Researcher: The target is TsaE, a tRNA threonylcarbamoyladenosine biosynthesis protein from a Bacteroidia bacterium.

Target sequence: MESKLVYKNLDELPVVAEKILNFANGCKVFAFYGELGTGKTTIIKAICEYLHVTDQTSSPSFNILHEYVTQNNTPIYHFDFYRIKNLNEVYDLGFENYINGENYCFIEWPQNMEQLLDVKNVKIEINVEDEQRVLMLSL

Starting antibody Fv, numbered sequentially along its heavy (H:) and light (L:) chains: VH: DVQLQESGPGLVKPSQSLSLTCSVTGYSITSGVMWNWIRQFPGNKLEWMGYITNKGSTRYNPSLKNRVSITRDTSKNQFFLKLNSVTAEDTARYYCTRDLLGFDYWGQGTLVTVSA VL: DIVMTQSQKFMSTSVGDRVSITCKASQNIYNDVAWYQQKPGQSPKLLIYSASNRYTGVPDRFTGSGSGTDFTLTINNMKSEDLADYFCQQDLIILYTFGAGTKLELK

Backbone model:
Amino acid sequence: MESKLVYKNLDELPVVAEKILNFANGCKVFAFYGELGTGKTTIIKAICEYLHVTDQTSSPSFNILHEYVTQNNTPIYHFDFYRIKNLNEVYDLGFENYINGENYCFIEWPQNMEQLLDVKNVKIEINVEDEQRVLMLSL
Amino acid sequence: DVQLQESGPGLVKPSQSLSLTCSVTGYSITSGVMWNWIRQFPGNKLEWMGYITNKGSTRYNPSLKNRVSITRDTSKNQFFLKLNSVTAEDTARYYCTRDLLGFDYWGQGTLVTVSA
Amino acid sequence: DIVMTQSQKFMSTSVGDRVSITCKASQNIYNDVAWYQQKPGQSPKLLIYSASNRYTGVPDRFTGSGSGTDFTLTINNMKSEDLADYFCQQDLIILYTFGAGTKLELK
Repeated sequence: MESKLVYKNLDELPVVAEKILNFANGCKVFAFYGELGTGKTTIIKAICEYLHVTDQTSSPSFNILHEYVTQNNTPIYHFDFYRIKNLNEVYDLGFENYINGENYCFIEWPQNMEQLLDVKNVKIEINVEDEQRVLMLSL
Repeated sequence: DVQLQESGPGLVKPSQSLSLTCSVTGYSITSGVMWNWIRQFPGNKLEWMGYITNKGSTRYNPSLKNRVSITRDTSKNQFFLKLNSVTAEDTARYYCTRDLLGFDYWGQGTLVTVSA
Repeated sequence: DIVMTQSQKFMSTSVGDRVSITCKASQNIYNDVAWYQQKPGQSPKLLIYSASNRYTGVPDRFTGSGSGTDFTLTINNMKSEDLADYFCQQDLIILYTFGAGTKLELK
């Protein structure tokens, strides 16, 4: 299953987040592919806002893993693998426990650790064309 | 600015292959959009055939999956349609298109007739 | 596959009329509908994207509306140059599908 979503203005992001979550059909692991500055973090924050995130907590690996808390006290995990140098950093996080768990996982730069992403996940490729954000979704 | 132009043989015999070229000017096919082939049958029905992305990945209409391939030559800024084992039912006007907000640029279309 | 249904194959109209062309999707597609105009001997031309946004250069007498499954293209103050075939297309699921078209004709 594949879908294309396009947006230009930030006020469209609540609908974009809804469409992404409905496309996921219960899948909670999301992998975001795109160059620096394409808006990966912006979309993740929009999804978190749709999920009613109220707080961000510190994590032991604060440059790689960000943890958010929803109004129902459930965690949401946001990984940024841009700066990882080797896979041991990912193993040391216990990454497998997060993606095999029951909570949302949003992953930036998954190509830096692709072989460890061995669960069903929503792939989101982001490109910018003519001032539009073009999102290609696949399961 | 952006222009698409289809070219290729207008007459093809049954069981042979149909081959078309889309020449693109004013925009690079390696940019972040999808490049598509759409055909229009007698009676005006439109059918999406498939695309090739800026990165060279392809997707095809399942009804055509075993017969269709889309390729490209980035040095010539062209992409191609090949449709194998054609029958009279493949007689249509064939368009190449750019997909961004929708199919916003279309070639003029080329009529392909499949006849003995 | 998402089926796009245009129940009216032909519509008779007059210059100056307000004309509404309908399109129904077989499932929820949010606002992900595009409308195309095709004049005889020409390629389709994008009019409306995302249900209600006019593409660049499209006159403001063309308006799109609807969401979910029911969509409408409206032409206010119909002109003779608007006599054409009109197609809707779902833009949500990559296996893109089109309506069968609606032809506008003069009375």

All structures and outcomes here are computed predictions, not measurements.

What happens in the first trial, with L:D91P and L:L92K in CDR-L3?

Modeller: Predicted affinity is much lower, and the complex cannot be placed reliably. In the starting design, our baseline, L:D91 forms a salt bridge with target K4, and L:L92 makes a backbone hydrogen bond to target S3. Proline removes the charge and constrains the loop, while the added lysine may repel K4.

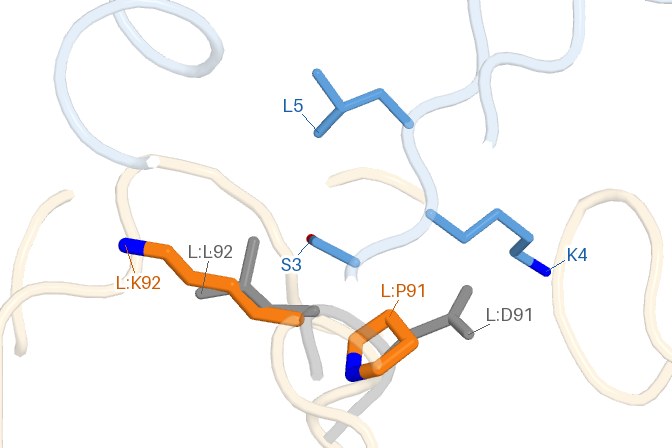
L:D91P and L:L92K near target S3, K4 and L5, with old side chains gray, new ones orange and target residues blue. Throughout, dashed lines are the polar contacts of just the one model drawn; the text goes by what most predictions agree on, which may be fewer bonds.

Researcher: What about H:T53N and H:R59K in CDR-H2?

Modeller: Predicted affinity is higher, so both enter the baseline. Neither residue at H:53 touches the target steadily. H:K59 still packs against target E2 but lacks the arginine's salt bridge, so the contacts don't explain the gain.

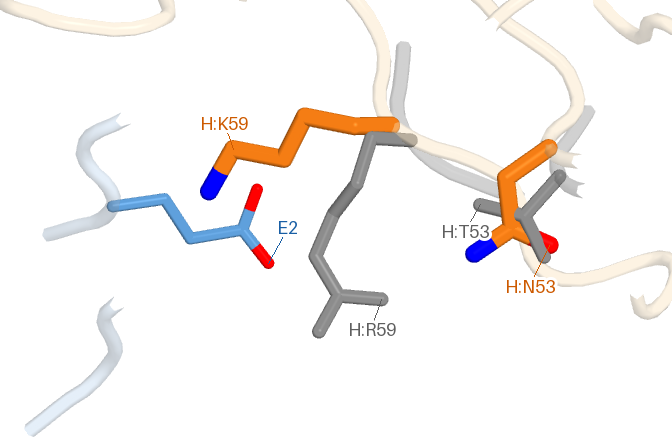
H:T53N and H:R59K with target E2.

Researcher: And H:S31G with L:D32F?

Modeller: This pair gives much lower predicted affinity and no trustworthy pose. H:S31 only brushes target E129, whereas L:D32 in CDR-L1 pairs with K19 on a target helix. Phenylalanine cannot supply that charge, making it the likelier culprit.

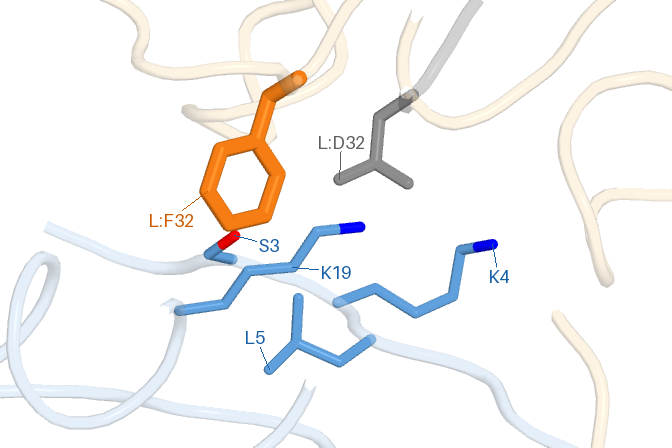
L:D32F near target K4 and K19.

Researcher: How do L:Y30F and L:I94K fare?

Modeller: Predicted affinity is far lower, with the binding mode uncertain. In the baseline, L:Y30 lies against target E18 and K19 and hydrogen-bonds to N22. L:I94 packs against target E2 and S3, with a backbone-to-backbone hydrogen bond to E2. Either the lost hydroxyl or the added charge could matter.

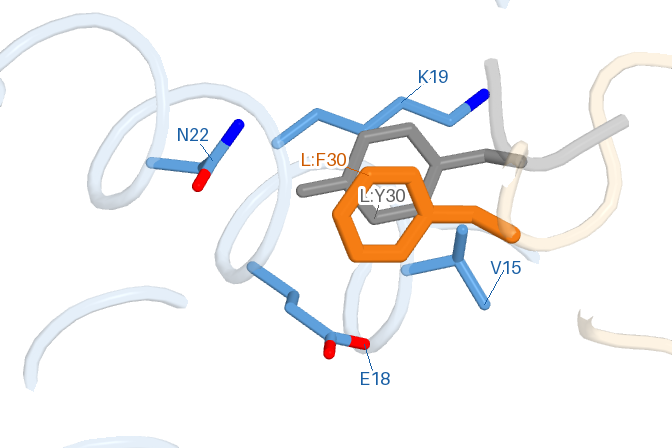
L:Y30F near target E18, K19 and N22.

Researcher: What does H:D99K with L:Y96F do?

Modeller: It leaves predicted affinity much lower and the pose unresolved. H:D99 in CDR-H3 is another salt-bridge partner of target K4, so lysine probably turns attraction into repulsion. L:Y96 has only a marginal contact with K4 to lose.

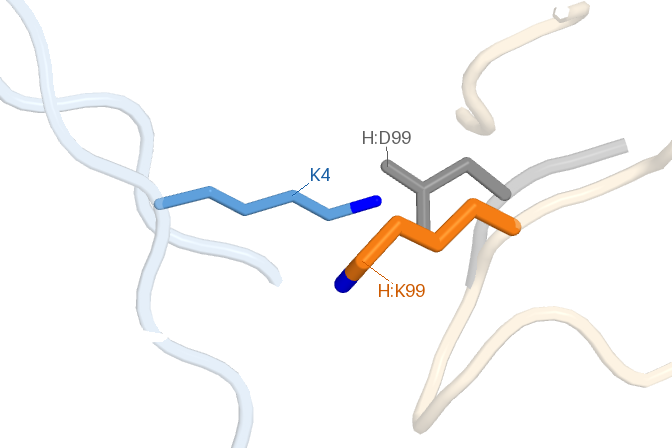
H:D99K with target K4.

Researcher: Suppose we combine L:D91Y and L:Y96W?

Modeller: Predicted affinity is lower. L:W96 packs against target K4 more than the tyrosine does, but L:Y91 gives up the salt bridge and only grazes K4 and V6. Packing also disappears between H:M34 and K4, and between L:I94 and target S3. Aromatic bulk seems a poor exchange for charge pairing.

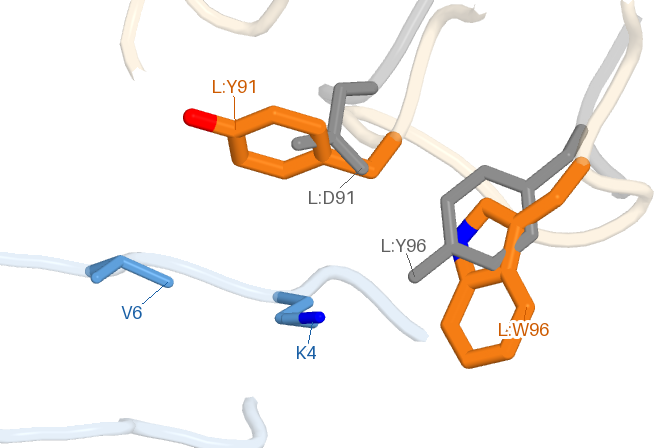
L:D91Y and L:Y96W near target K4 and V6.

Researcher: What about H:S31Y and H:G32S in CDR-H1?

Modeller: The result is much lower predicted affinity. H:Y31 loses the serine's faint contact with target E129. H:S32 packs against E129 but lacks the glycine's backbone hydrogen bond, and H:Y27 stops packing there. The loop may have shifted, though either substitution could be responsible.

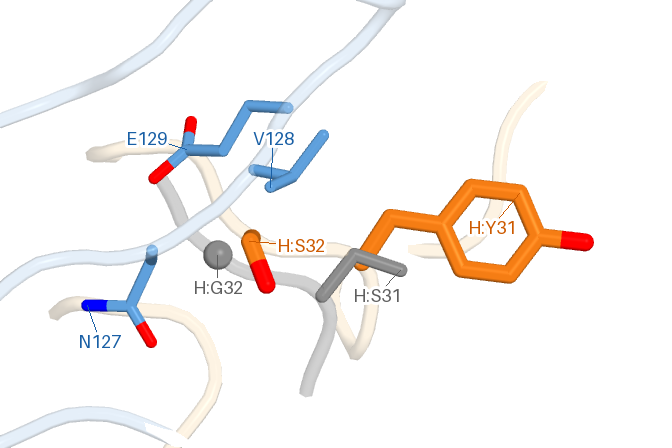
H:S31Y and H:G32S near target N127, V128 and E129.

Researcher: And L:I94W with L:Y96D?

Modeller: Predicted affinity is far lower, and no dependable pose emerges. Tryptophan may be too bulky where L:I94 meets target E2 and S3. Aspartate could in principle attract target K4, which L:Y96 hardly reaches, but nothing shows that it does.

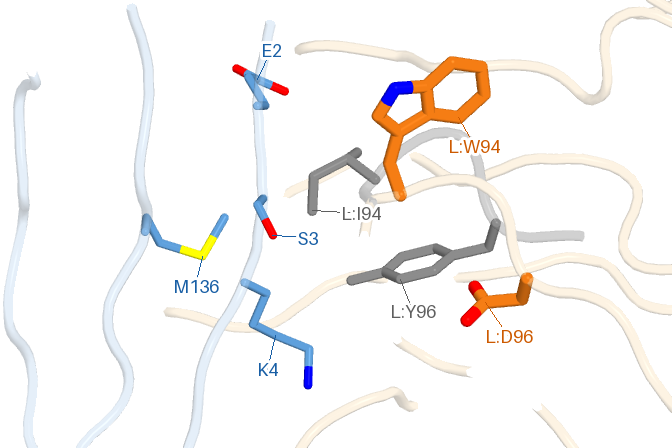
L:I94W and L:Y96D near target E2, S3, K4 and M136.

Researcher: How does L:Y30F do alongside L:I93Y?

Modeller: Together they give higher predicted affinity and join the baseline. L:F30 trades the hydrogen bond to target N22 for packing and keeps E18 and K19. L:I93 only skims the target's N-terminus, whereas L:Y93 rests against M1, S3 and F23. L:L92 gains a backbone-to-backbone hydrogen bond with target K4, while H:L100 stops packing on E129.

Broader packing may explain the gain. Since L:Y30F is tolerated here, L:I94K looks the likelier problem in the earlier pairing.

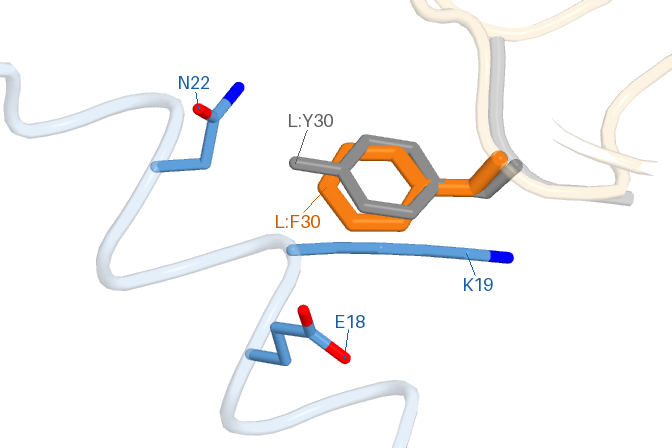
L:Y30F against target E18, K19 and N22.

Researcher: What comes of H:Y27N and H:L101Q?

Modeller: Predicted affinity is about the same, so the baseline stays. H:N27 loses the tyrosine's hydrogen bond and packing with target E129. H:Q101 replaces the leucine's packing on target Q132 with a hydrogen bond and reaches V6. H:L100 shifts its packing from D130 to E129, and L:Y93 leaves F23. Gains and losses may cancel.

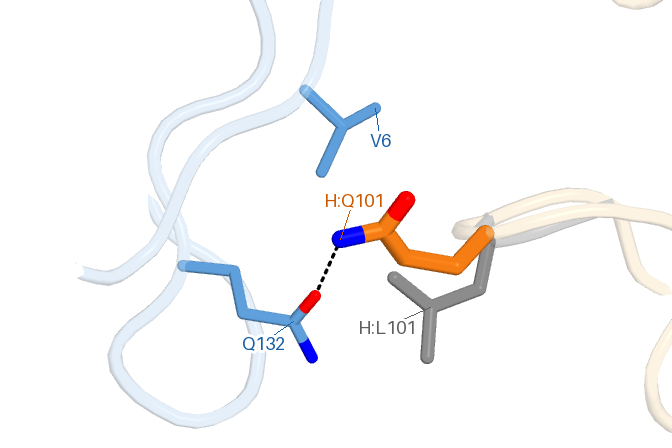
H:L101Q with target V6 and Q132.

Researcher: And H:G32R with L:I94R?

Modeller: Much lower predicted affinity follows, without a credible pose. H:G32 bonds to target E129 through its backbone, and L:I94 now packs against target K4 and M136 as well as E2 and S3. Despite the nearby glutamates, a long, charged arginine may fit poorly beside K4 and M136.

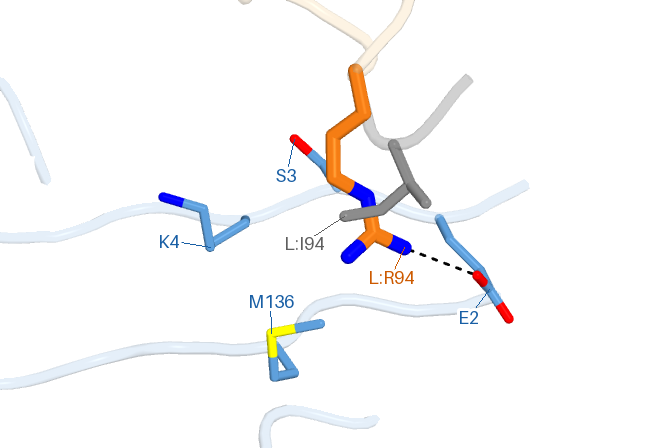
L:I94R near target E2, S3, K4 and M136.

Researcher: What about H:G32K and L:I94V?

Modeller: Predicted affinity is essentially unchanged, and neither is kept. H:K32 retains the backbone hydrogen bond to target E129 and packs against it and N127, so glycine is not indispensable. L:V94, branched like isoleucine but shorter, keeps its bond to target E2 and its packing on E2 and S3, but loses K4 and M136. H:Y51 gains packing on E2, and H:L100 replaces H:Y27 in packing on E129.

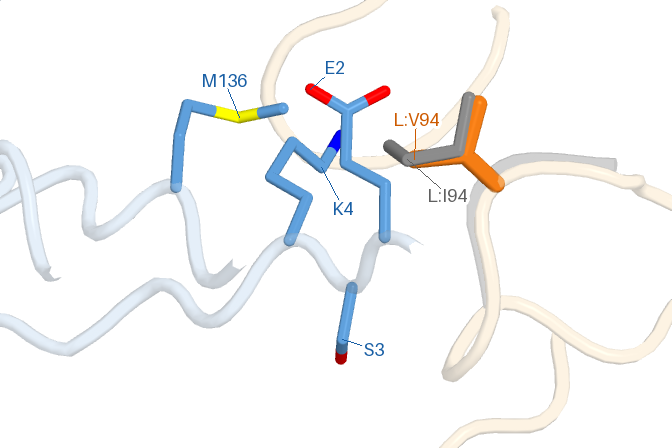
L:I94V near target E2, S3, K4 and M136.

Researcher: How do L:Y93I and L:Y96L compare?

Modeller: They leave predicted affinity about level, and the baseline stands. L:I93 only brushes target M1, S3 and F23, where tyrosine packs, and L:L96 loses the faint contact with K4. H:Y51 gains packing on target E2, while L:I94 loses it on S3. This cautions against crediting L:Y93 alone for the earlier gain.

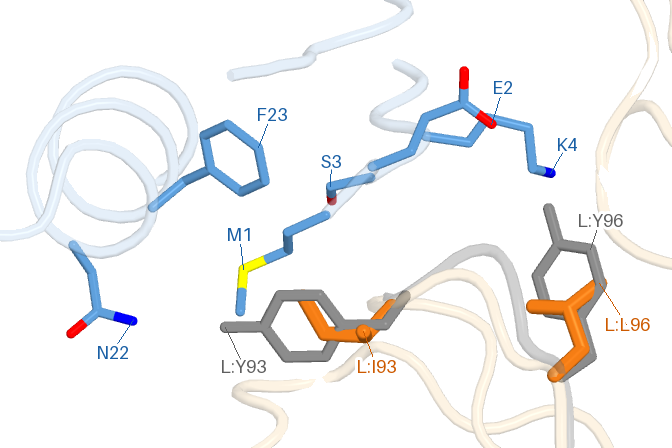
L:Y93I and L:Y96L near target M1, S3, K4 and F23.

Researcher: What happens with H:G32S and L:D32R?

Modeller: Predicted affinity is much lower, and the pose is unreliable. Arginine puts a positive charge where L:D32 pairs with target K19, probably causing repulsion. Serine may also disturb the H:G32 backbone bond to target E129, which is missing in the earlier trial containing H:G32S.

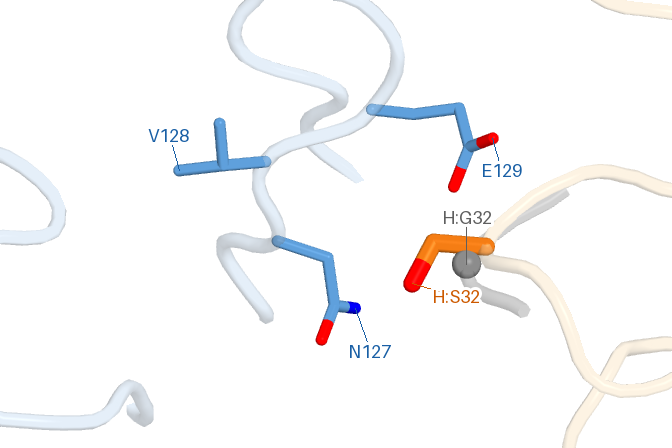
H:G32S near target N127, V128 and E129.

Researcher: And H:R98K with L:I94L?

Modeller: These make predicted affinity far lower. H:K98 keeps the charge but loses the salt bridge to target D130, perhaps because it lacks arginine's reach. L:L94 packs against target E2, S3 and K4 but loses M136 and the backbone bond to E2. H:Y27 and H:V33 stop packing on E129, and L:L92 loses its bond to S3. A new salt bridge from H:K55 to target E125 does not compensate, nor does added packing by H:L100 and H:L101.

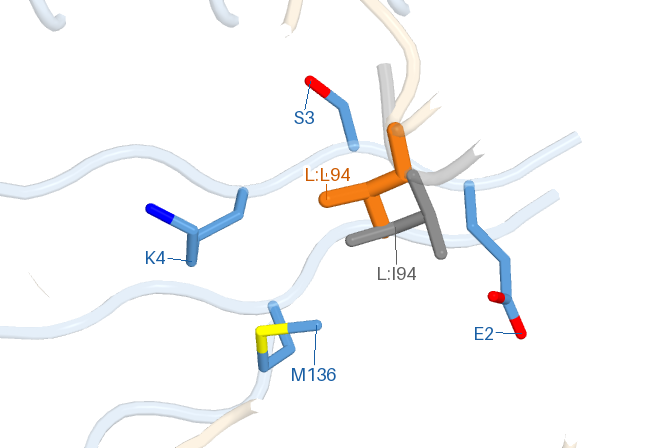
L:I94L near target E2, S3, K4 and M136.

Researcher: Which design is best overall?

Modeller: The one carrying H:T53N, H:R59K, L:Y30F and L:I93Y. Its predicted affinity is much higher than the starting design's, and its interface is modelled with confidence.

Final sequences: VH: DVQLQESGPGLVKPSQSLSLTCSVTGYSITSGVMWNWIRQFPGNKLEWMGYINNKGSTKYNPSLKNRVSITRDTSKNQFFLKLNSVTAEDTARYYCTRDLLGFDYWGQGTLVTVSA VL: DIVMTQSQKFMSTSVGDRVSITCKASQNIFNDVAWYQQKPGQSPKLLIYSASNRYTGVPDRFTGSGSGTDFTLTINNMKSEDLADYFCQQDLYILYTFGAGTKLELK

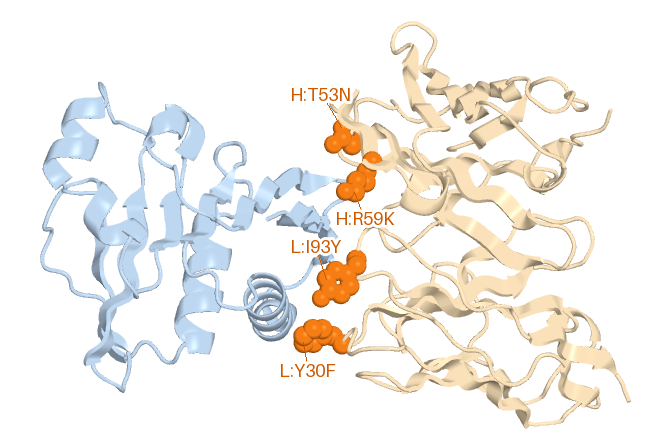
The final complex, with the target pale blue, the binder pale orange and side chains that differ from the start as orange spheres.

Researcher: What does this target want from a binder?

Modeller: The predictions favor preserving charge pairs: aspartates at H:99 and L:91 for target K4, aspartate at L:32 for K19, and arginine at H:98 for D130. They also favor backbone hydrogen bonds from L:L92, L:I94 and H:L100 to the target's N-terminal strand, and from H:32, glycine or possibly lysine, to E129. Isoleucine, or perhaps valine, suits L:94. Phenylalanine at L:30 and tyrosine at L:93 pack well against the helix and N-terminus, although the evidence that L:93 needs a ring is weak.

They disfavor removing or reversing those charges, putting charged or bulky residues or leucine at L:94, and placing serine at H:32. Every trial pairs two substitutions, so each single-position preference remains an inference.